The surface this 91-residue minibinder covers, on a phage tail collar domain-containing protein from Chromobacteriaceae, runs from a proline-bearing loop across short stretches of strand to a helix. It presents several glutamines, an aspartate, some small hydrophobic side chains and exposed backbone.

Target sequence: MEAYIGSIIPFAFDYPPVDWAQCQGQTLQVSQNQALFAVIGNHYGGNGSTNFQLPNLCGRMPISIGPAQPTYNLPSYAIGNFGGQQTVALLTSNMPLHAHGTSAVNVSFQASTVANPNPPASTPSTSNPYLGASGGGTGLATIWSQQLESPVTVKGLGLSGNTDVAGGTTPVSVLNPFLALNFCIAVQGLFPTRQ

Starting binder sequence: SGPEKTLKFEFDGLTITTKAQKDKKDAAFRAYVQTEDGMIELRRKAPIDEDNKDEDHEVEVTWDYDGKTYTIVMKLTKDGELEVEATAKPN

Folding the sequences together gives this model.
Amino acid sequence: MEAYIGSIIPFAFDYPPVDWAQCQGQTLQVSQNQALFAVIGNHYGGNGSTNFQLPNLCGRMPISIGPAQPTYNLPSYAIGNFGGQQTVALLTSNMPLHAHGTSAVNVSFQASTVANPNPPASTPSTSNPYLGASGGGTGLATIWSQQLESPVTVKGLGLSGNTDVAGGTTPVSVLNPFLALNFCIAVQGLFPTRQ
Amino acid sequence: SGPEKTLKFEFDGLTITTKAQKDKKDAAFRAYVQTEDGMIELRRKAPIDEDNKDEDHEVEVTWDYDGKTYTIVMKLTKDGELEVEATAKPN
């Protein structure tokens, strides 16, 4: 039984039969393929006068052209349209909102329990940057409390920098499980009458 | 259908793969021309009858590309070998 010119059929063998061509997006000459050109035009590429291209189904899944009935609310594509991608990059714009816990983040404020030098300096400096015990002499500082009462927030302690880098930049695959078949188009056959 | 002969070569900066296959009705020839603009496929058949079934079968295909007219002559010899000659001339 002869197929209509422009029929696309998946074959289980890896070569095109006589009068068929693999759908690889190759260019054909109009002068040598007038009937096929009359059927498919240059909807898949080519200049449309001396040449045209076959569909490229390598690495692509076919879908029907639209429109579907409105109740389905599905995207509509015209003949020859293509799209989609095998991978997707994760960006800040397409990641879920998330936060990192800080329960394991500690800020330690240490002071020396020994006066060094003794007596200590009365002013902080690059030479004496650590808080420490009061030294010997008159007028010991009594500034340490047993409990926190009526607290106020003091200034001067800051935390700067960034968290550690996390994550990668490798694109994620979005391919469904698939099985490759040999999609071929009939370049000779019955002419599909229109109008 | 039956066993297919393949010959791949370079000509004028183009990679050309030719294929030929014979059955009782036709000697079918294909040429795949890889260019920087994509692949071009050319095809031709030579009919087989009782008078020529044991002879060489030869076809010619031509195409225009990059200001030139290319010609490939493909021959399937009676011994089942594929021979190919390519030429080019300015348009």
């Amino acid at each position: 039984m002869e197929a209509y010119i422009g029929s696309i059929i998946p074959f289980a063998f890896d070569y095109p039969p006589v009068d068929w061509a693999q759908c690889q997006g190759q260019t054909l000459q109009v002068s040598q393929n007038q009937a096929l050109f009359a059927v498919i035009g240059n909807h898949y590429g080519g200049n449309g006068s001396t040449n045209f291209q076959l569909p490229n189904l390598c690495g692509r899944m076919p879908i029907s052209i639209g429109p579907a009935q409105p109740t389905y609310n599905l995207p509509s594509y015209a003949i020859g349209n293509f799209g989609g991608q095998q991978t997707v990059a994760l960006l800040t714009s397409n990641m879920p909102l998330h936060a990192h816990g800080t329960s394991a983040v500690n800020v330690s404020f240490q002071a020396s329990t020994v006066a060094n030098p003794n007596p200590p300096a009365s002013t902080p400096s690059t030479s004496n940057p650590y808080l420490g015990a009061s030294g010997g002499g008159t007028g010991l500082a009594t500034i340490w409390s047993q409990q926190l009462e009526s607290p106020v927030t003091v200034k001067g302690l800051g935390l700067s920098g960034n968290t550690d880098v996390a994550g990668g930049t490798t694109p994620v695959s979005v391919l469904n499980p698939f099985l490759a078949l040999n999609f071929c188009i009939a370049v000779q056959g019955l002419f599909p009458t229109r109008q | 259908s039956g066993p297919e002969k393949t010959l791949k070569f370079e000509f004028d900066g183009l990679t050309i793969t030719t294929k030929a296959q014979k059955d009782k009705k036709d000697a079918a020839f294909r040429a795949y021309v890889q260019t920087e603009d994509g692949m071009i496929e050319l095809r031709r058949k030579a009919p087989i009858d009782e008078d020529n079934k044991d002879e060489d079968h030869e076809v010619e295909v031509t195409w225009d590309y990059d200001g030139k007219t290319y010609t490939i002559v493909m021959k399937l010899t009676k011994d089942g070998e594929l021979e190919v000659e390519a030429t080019a001339k300015p348009n």

All structures and outcomes here are computed rather than measured, with effects on binding inferred from how each modelled interface is rated.

In the starting model, the binder's fourth strand pairs with the target, Met39 and Glu41 making main-chain hydrogen bonds with target Thr27. Further along, binder Arg43 and Lys45 meet target Trp20 and Asp19. Binder Arg30 reaches from the third strand to the backbone of target Pro16, Pro17 and Trp20, while the backbone of binder Thr62 bonds to target Gln32. Each trial makes a substitution in the template, meaning the best design so far.

Trial 1 puts leucine in place of Glu41, and predicted binding is reduced. The glutamate hydrogen-bonds to target Gln26 and lies against both that residue and target Leu28. Leucine could offer nonpolar contact, but its side chain cannot hydrogen-bond, which may account for the loss. The variant has no reliably modelled position on the target, so its own contacts are unknown.

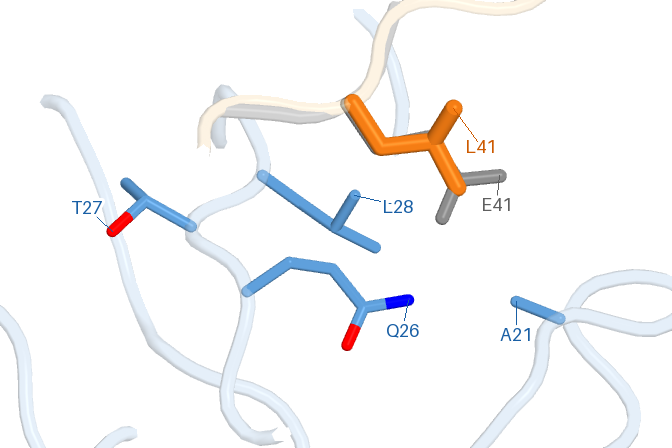
Leucine (orange) in place of Glu41 (gray), overlaid on the template's pose, with target Ala21, Gln26, Thr27 and Leu28 in blue. Each close-up shows one of several predicted models, with close polar atoms joined by dashes; the text goes by what most predictions agree on, which may be fewer bonds.

Glycine in place of Ser1, in trial 2, is predicted to be neutral. Neither residue keeps a steady contact with the target from the loop at the binder's amino terminus, so removing the side chain has little to disturb. The starting design remains the template.

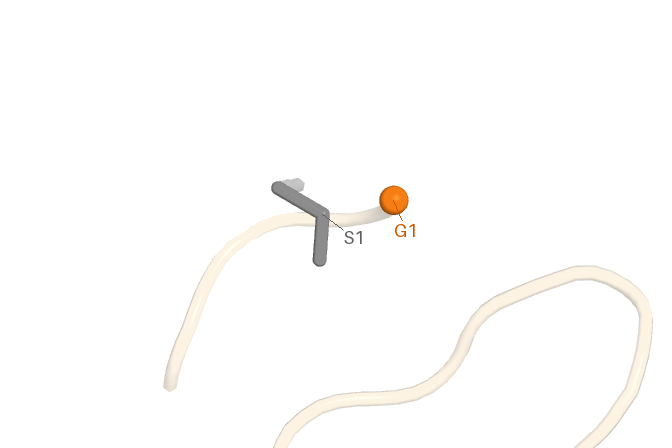
Glycine in place of Ser1, with the old binder overlaid on the new pose and no target residue near enough to draw.

With alanine in place of Leu42, trial 3 ranks far lower. This fourth-strand leucine only grazes target Gln29 and Gln32, yet the alanine variant cannot be placed on the target with confidence. Such light contacts do not explain so large a drop. Perhaps the bulk of the side chain supports the strand that presents its neighbours, Glu41 and Arg43.

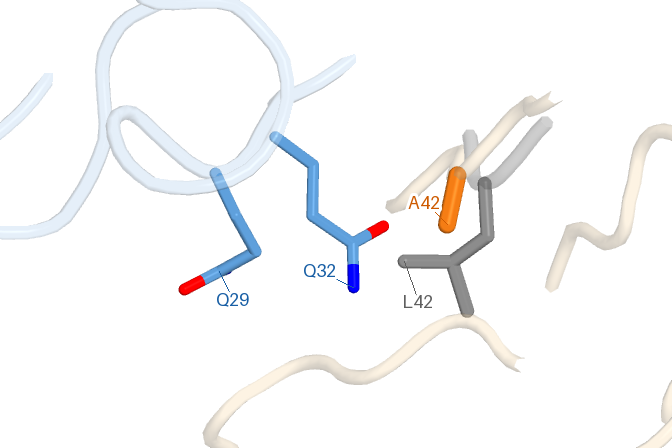
Alanine in place of Leu42, beside target Gln29 and Gln32.

Trial 4 tests valine in place of Glu41, which is computed to be strongly unfavorable. No dependable complex emerges. Valine generally suits a strand, but it has no polar group for target Gln26 and less reach toward target Leu28. Losing length as well as polarity may be why the penalty is greater than with leucine.

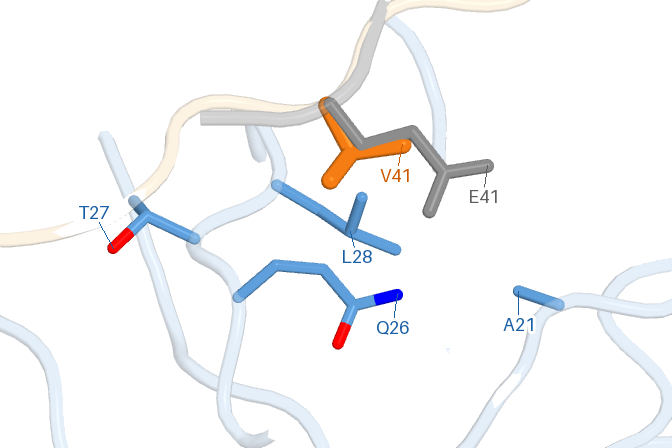
Valine in place of Glu41, overlaid on the template's pose, with target Ala21, Gln26, Thr27 and Leu28.

In trial 5, aspartate in place of Glu41 is predicted to weaken binding greatly. The carboxylate survives on a side chain one methylene shorter, and the binder's placement again becomes uncertain, so charge alone appears insufficient. Together, the substitutions here suggest that the position needs both the length to lie along target Gln26 and Leu28 and a polar tip to bond with the glutamine. Glu41 stays.

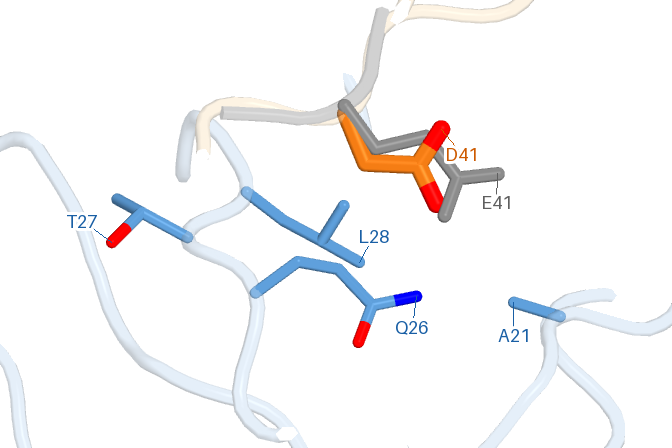
Aspartate in place of Glu41, overlaid on the template's pose, with target Ala21, Gln26, Thr27 and Leu28.

Valine in place of Leu42 ranks higher in trial 6, and this variant becomes the template. Like leucine, valine only brushes target Gln29 and Gln32, so no new contact explains the gain. A beta-branched side chain favors extended backbone and may steady the pairing strand. That reading also fits alanine, which has less bulk and less preference for strands than either residue.

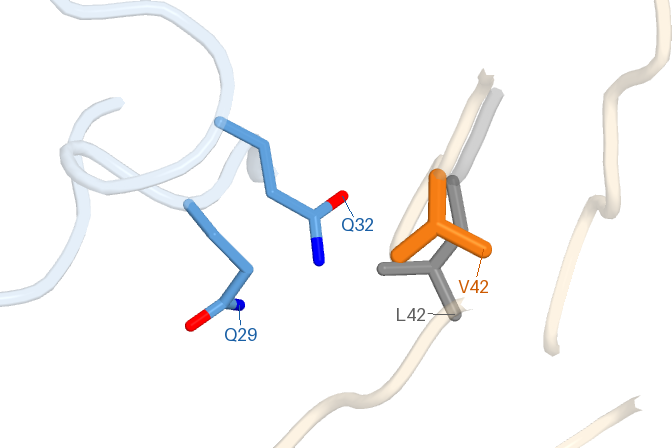
Valine in place of Leu42, beside target Gln29 and Gln32.

Trial 7 introduces tyrosine in place of Asp23, and predicted binding is essentially unchanged. The aspartate, in a binder loop, scarcely reaches target Val18, whereas the tyrosine rests against it. At the same time, binder Ala28 loses its contact with that valine. One hydrophobic contact seems to have been traded for another, and the template keeps its aspartate.

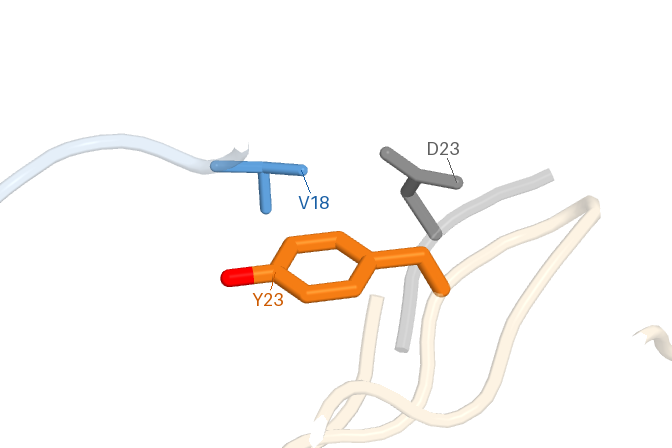
Tyrosine in place of Asp23, beside target Val18.

For trial 8, glutamate in place of Lys45 is predicted to be highly deleterious. The lysine forms a salt bridge from the fourth strand to target Asp19. Reversing its charge removes that attraction and would bring like-charged carboxylates together, a likely reason the variant finds no well-defined binding position. Lys45 is retained.

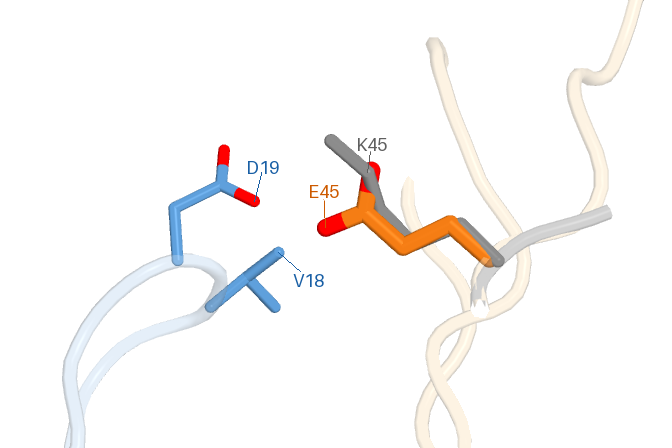
Glutamate in place of Lys45, overlaid on the template's pose, with target Val18 and Asp19.

Phenylalanine in place of Asp26, the substitution in trial 9, is computed to be favorable and joins Val42 in the template. Neither side chain makes a persistent contact with the target from this third-strand position, so the contacts leave the improvement unexplained. It could arise within the binder, since phenylalanine is usually better suited to a strand than aspartate is.

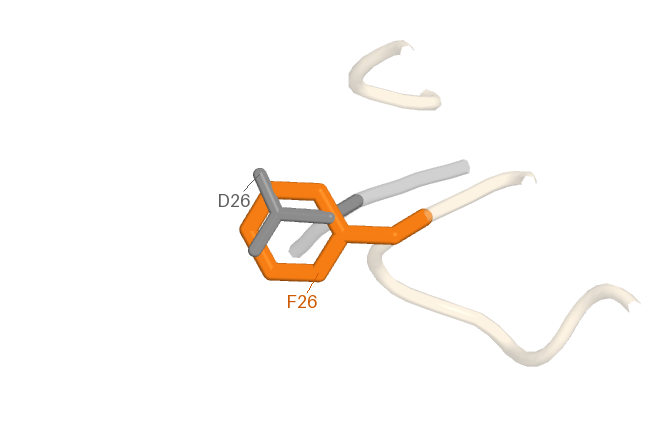
Phenylalanine in place of Asp26, with no target residue near enough to draw.

Trial 10 puts lysine in place of Arg43, and predicted binding is sharply reduced. In the template, the arginine hydrogen-bonds to the backbone of target Trp20 and sits against target Ala21 and Val187. Lysine keeps the positive charge, but the modelled complex is no longer trustworthy. The site probably depends on arginine's longer reach and flat guanidinium group, which can donate hydrogen bonds at its edge while its face lies against nonpolar atoms.

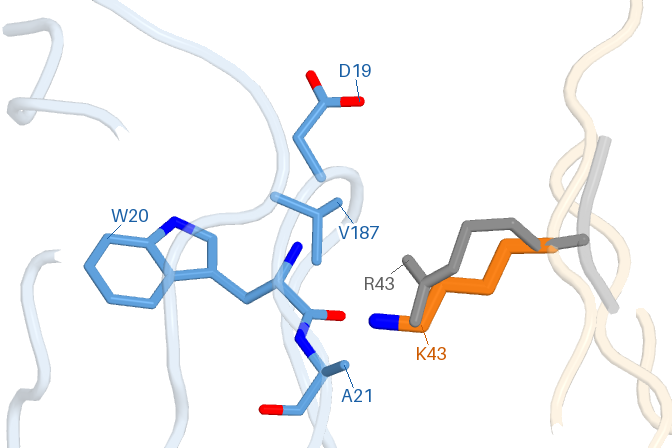
Lysine in place of Arg43, overlaid on the template's pose, with target Asp19, Trp20, Ala21 and Val187.

With phenylalanine in place of Asp64, trial 11 ranks far lower. The aspartate lies on the binder's fifth strand, in marginal contact with target Gln29, and the variant has no settled position from which to read new contacts. A large ring might crowd this polar edge of the interface or disturb the binder itself, but the contacts do not establish a cause.

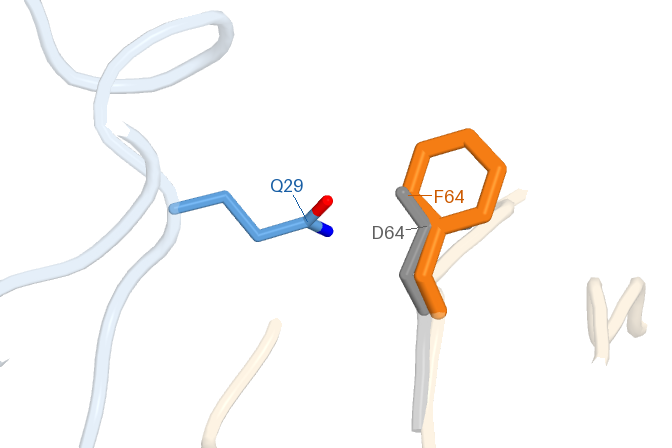
Phenylalanine in place of Asp64, overlaid on the template's pose, with target Gln29.

In trial 12, glutamate in place of Tyr32 is predicted to weaken binding substantially. The tyrosine, on the third strand, only skims target Pro16 and Gln22, and the glutamate makes no lasting contact. The more telling changes are elsewhere: binder Arg30 loses its hydrogen bond to the backbone of target Pro16, and binder Arg43 comes away from target Val187. The ring may help position these arginines, or the new negative charge may draw them aside. The template keeps Tyr32.

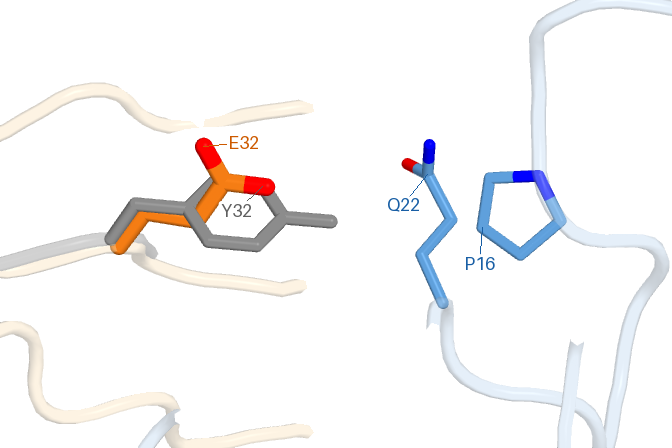
Glutamate in place of Tyr32, with target Pro16 and Gln22.

Trial 13 returns to tyrosine in place of Asp23, and predicted binding is improved, so the substitution is carried forward. As before, tyrosine turns a glancing contact with target Val18 into close packing. This time binder Phe26 also settles against that valine. Since Phe26 is the only sequence difference from trial 7, the value of the tyrosine appears to depend on it, plausibly because the rings cover the hydrophobic side chain better together.

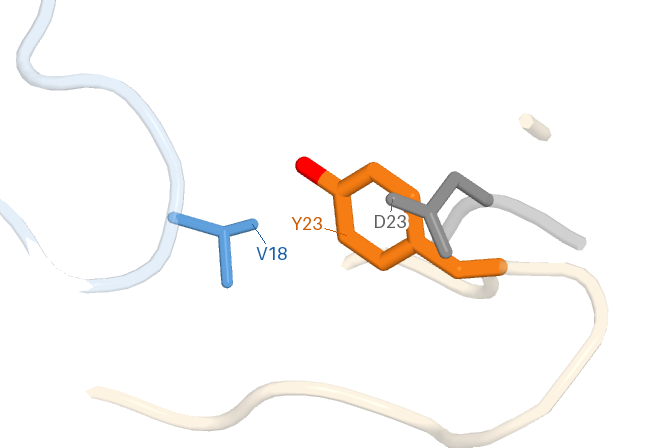
Tyrosine in place of Asp23, shown with target Val18.

Lysine in place of Arg44 is predicted to be neutral in trial 14, leaving the template as it is. This fourth-strand arginine has only a faint contact with target Gln32, and lysine has no consistent one. Binder Arg30 also loses its hydrogen bonds to the backbone of target Pro17 and Trp20, and the contacts do not explain why that costs so little. The contrast with the same exchange at binder position 43 probably reflects how much less Arg44 engages the target.

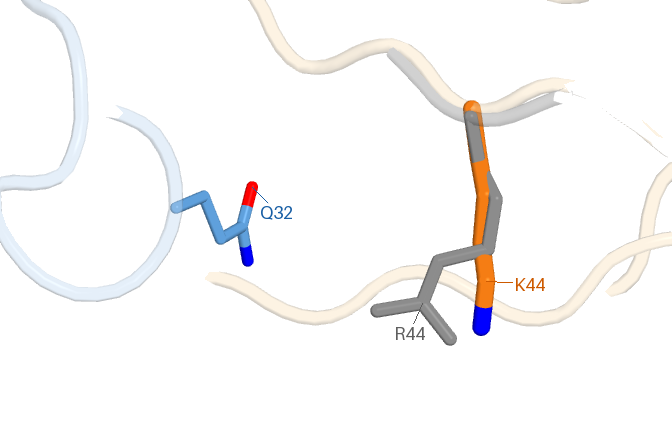
Lysine in place of Arg44, with target Gln32.

Trial 15 tests phenylalanine in place of Arg43, and it is computed to be very unfavorable. The ring is flat and could in principle lie against target Val187, but it cannot replace the hydrogen bond to the backbone of target Trp20, and the prediction yields no convincing complex. Taken with lysine, this suggests that neither charge nor a flat surface alone can stand in for arginine, which stays.

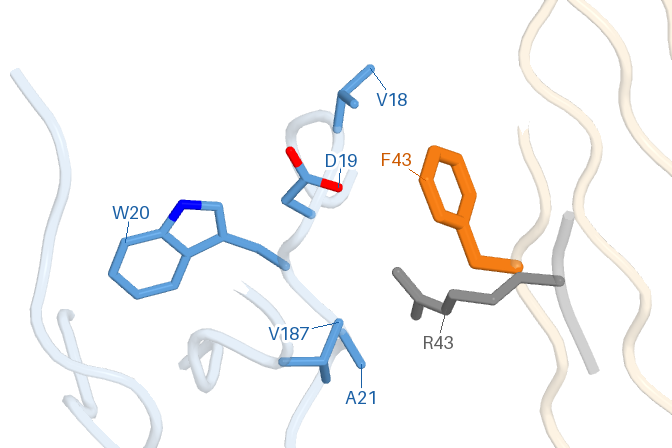
Phenylalanine in place of Arg43, overlaid on the template's pose, with target Val18, Asp19, Trp20, Ala21 and Val187.

The best design overall is that of trial 13, with tyrosine in place of Asp23, phenylalanine in place of Asp26 and valine in place of Leu42. It ranks far higher than the start, and its interface is predicted with confidence.

Final binder sequence: SGPEKTLKFEFDGLTITTKAQKYKKFAAFRAYVQTEDGMIEVRRKAPIDEDNKDEDHEVEVTWDYDGKTYTIVMKLTKDGELEVEATAKPN

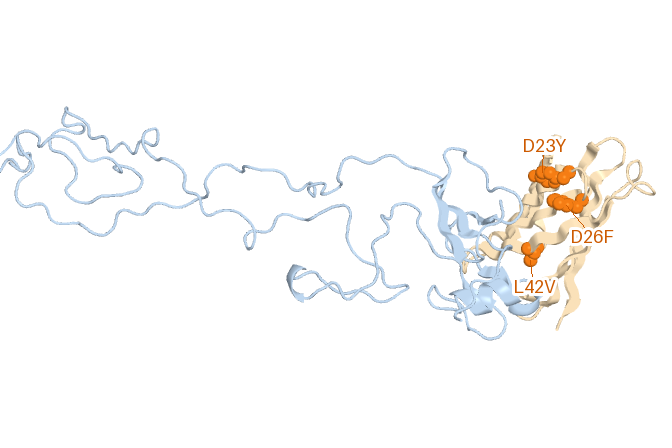
The whole final complex, with the target pale blue, the binder pale orange and the side chains that differ from the start as orange spheres.

Against this target, the predictions favor a binder strand that pairs with the backbone of target Thr27 and carries long polar side chains matched to their partners. These are glutamate at binder position 41 for target Gln26 and Leu28, arginine at 43 for target Val187 and the backbone of Trp20, and a positive residue, here lysine, at 45 for target Asp19. Binder Met39 against target Gln24 and Gln26, binder Arg30 at the proline-bearing loop and the backbone of binder Thr62 at target Gln32 also belong to the modelled interface, though no trial varies them.

Around that core, the predictions favor aromatic residues together at binder positions 23 and 26 to cover target Val18, valine at 42, and keeping tyrosine at 32 and aspartate at 64. They argue against shorter or nonpolar side chains at 41, lysine or phenylalanine at 43, and a negative charge at 45. They also disfavor alanine at 42, glutamate at 32 and phenylalanine at 64, so even a binder residue that hardly meets the target cannot be assumed free to change.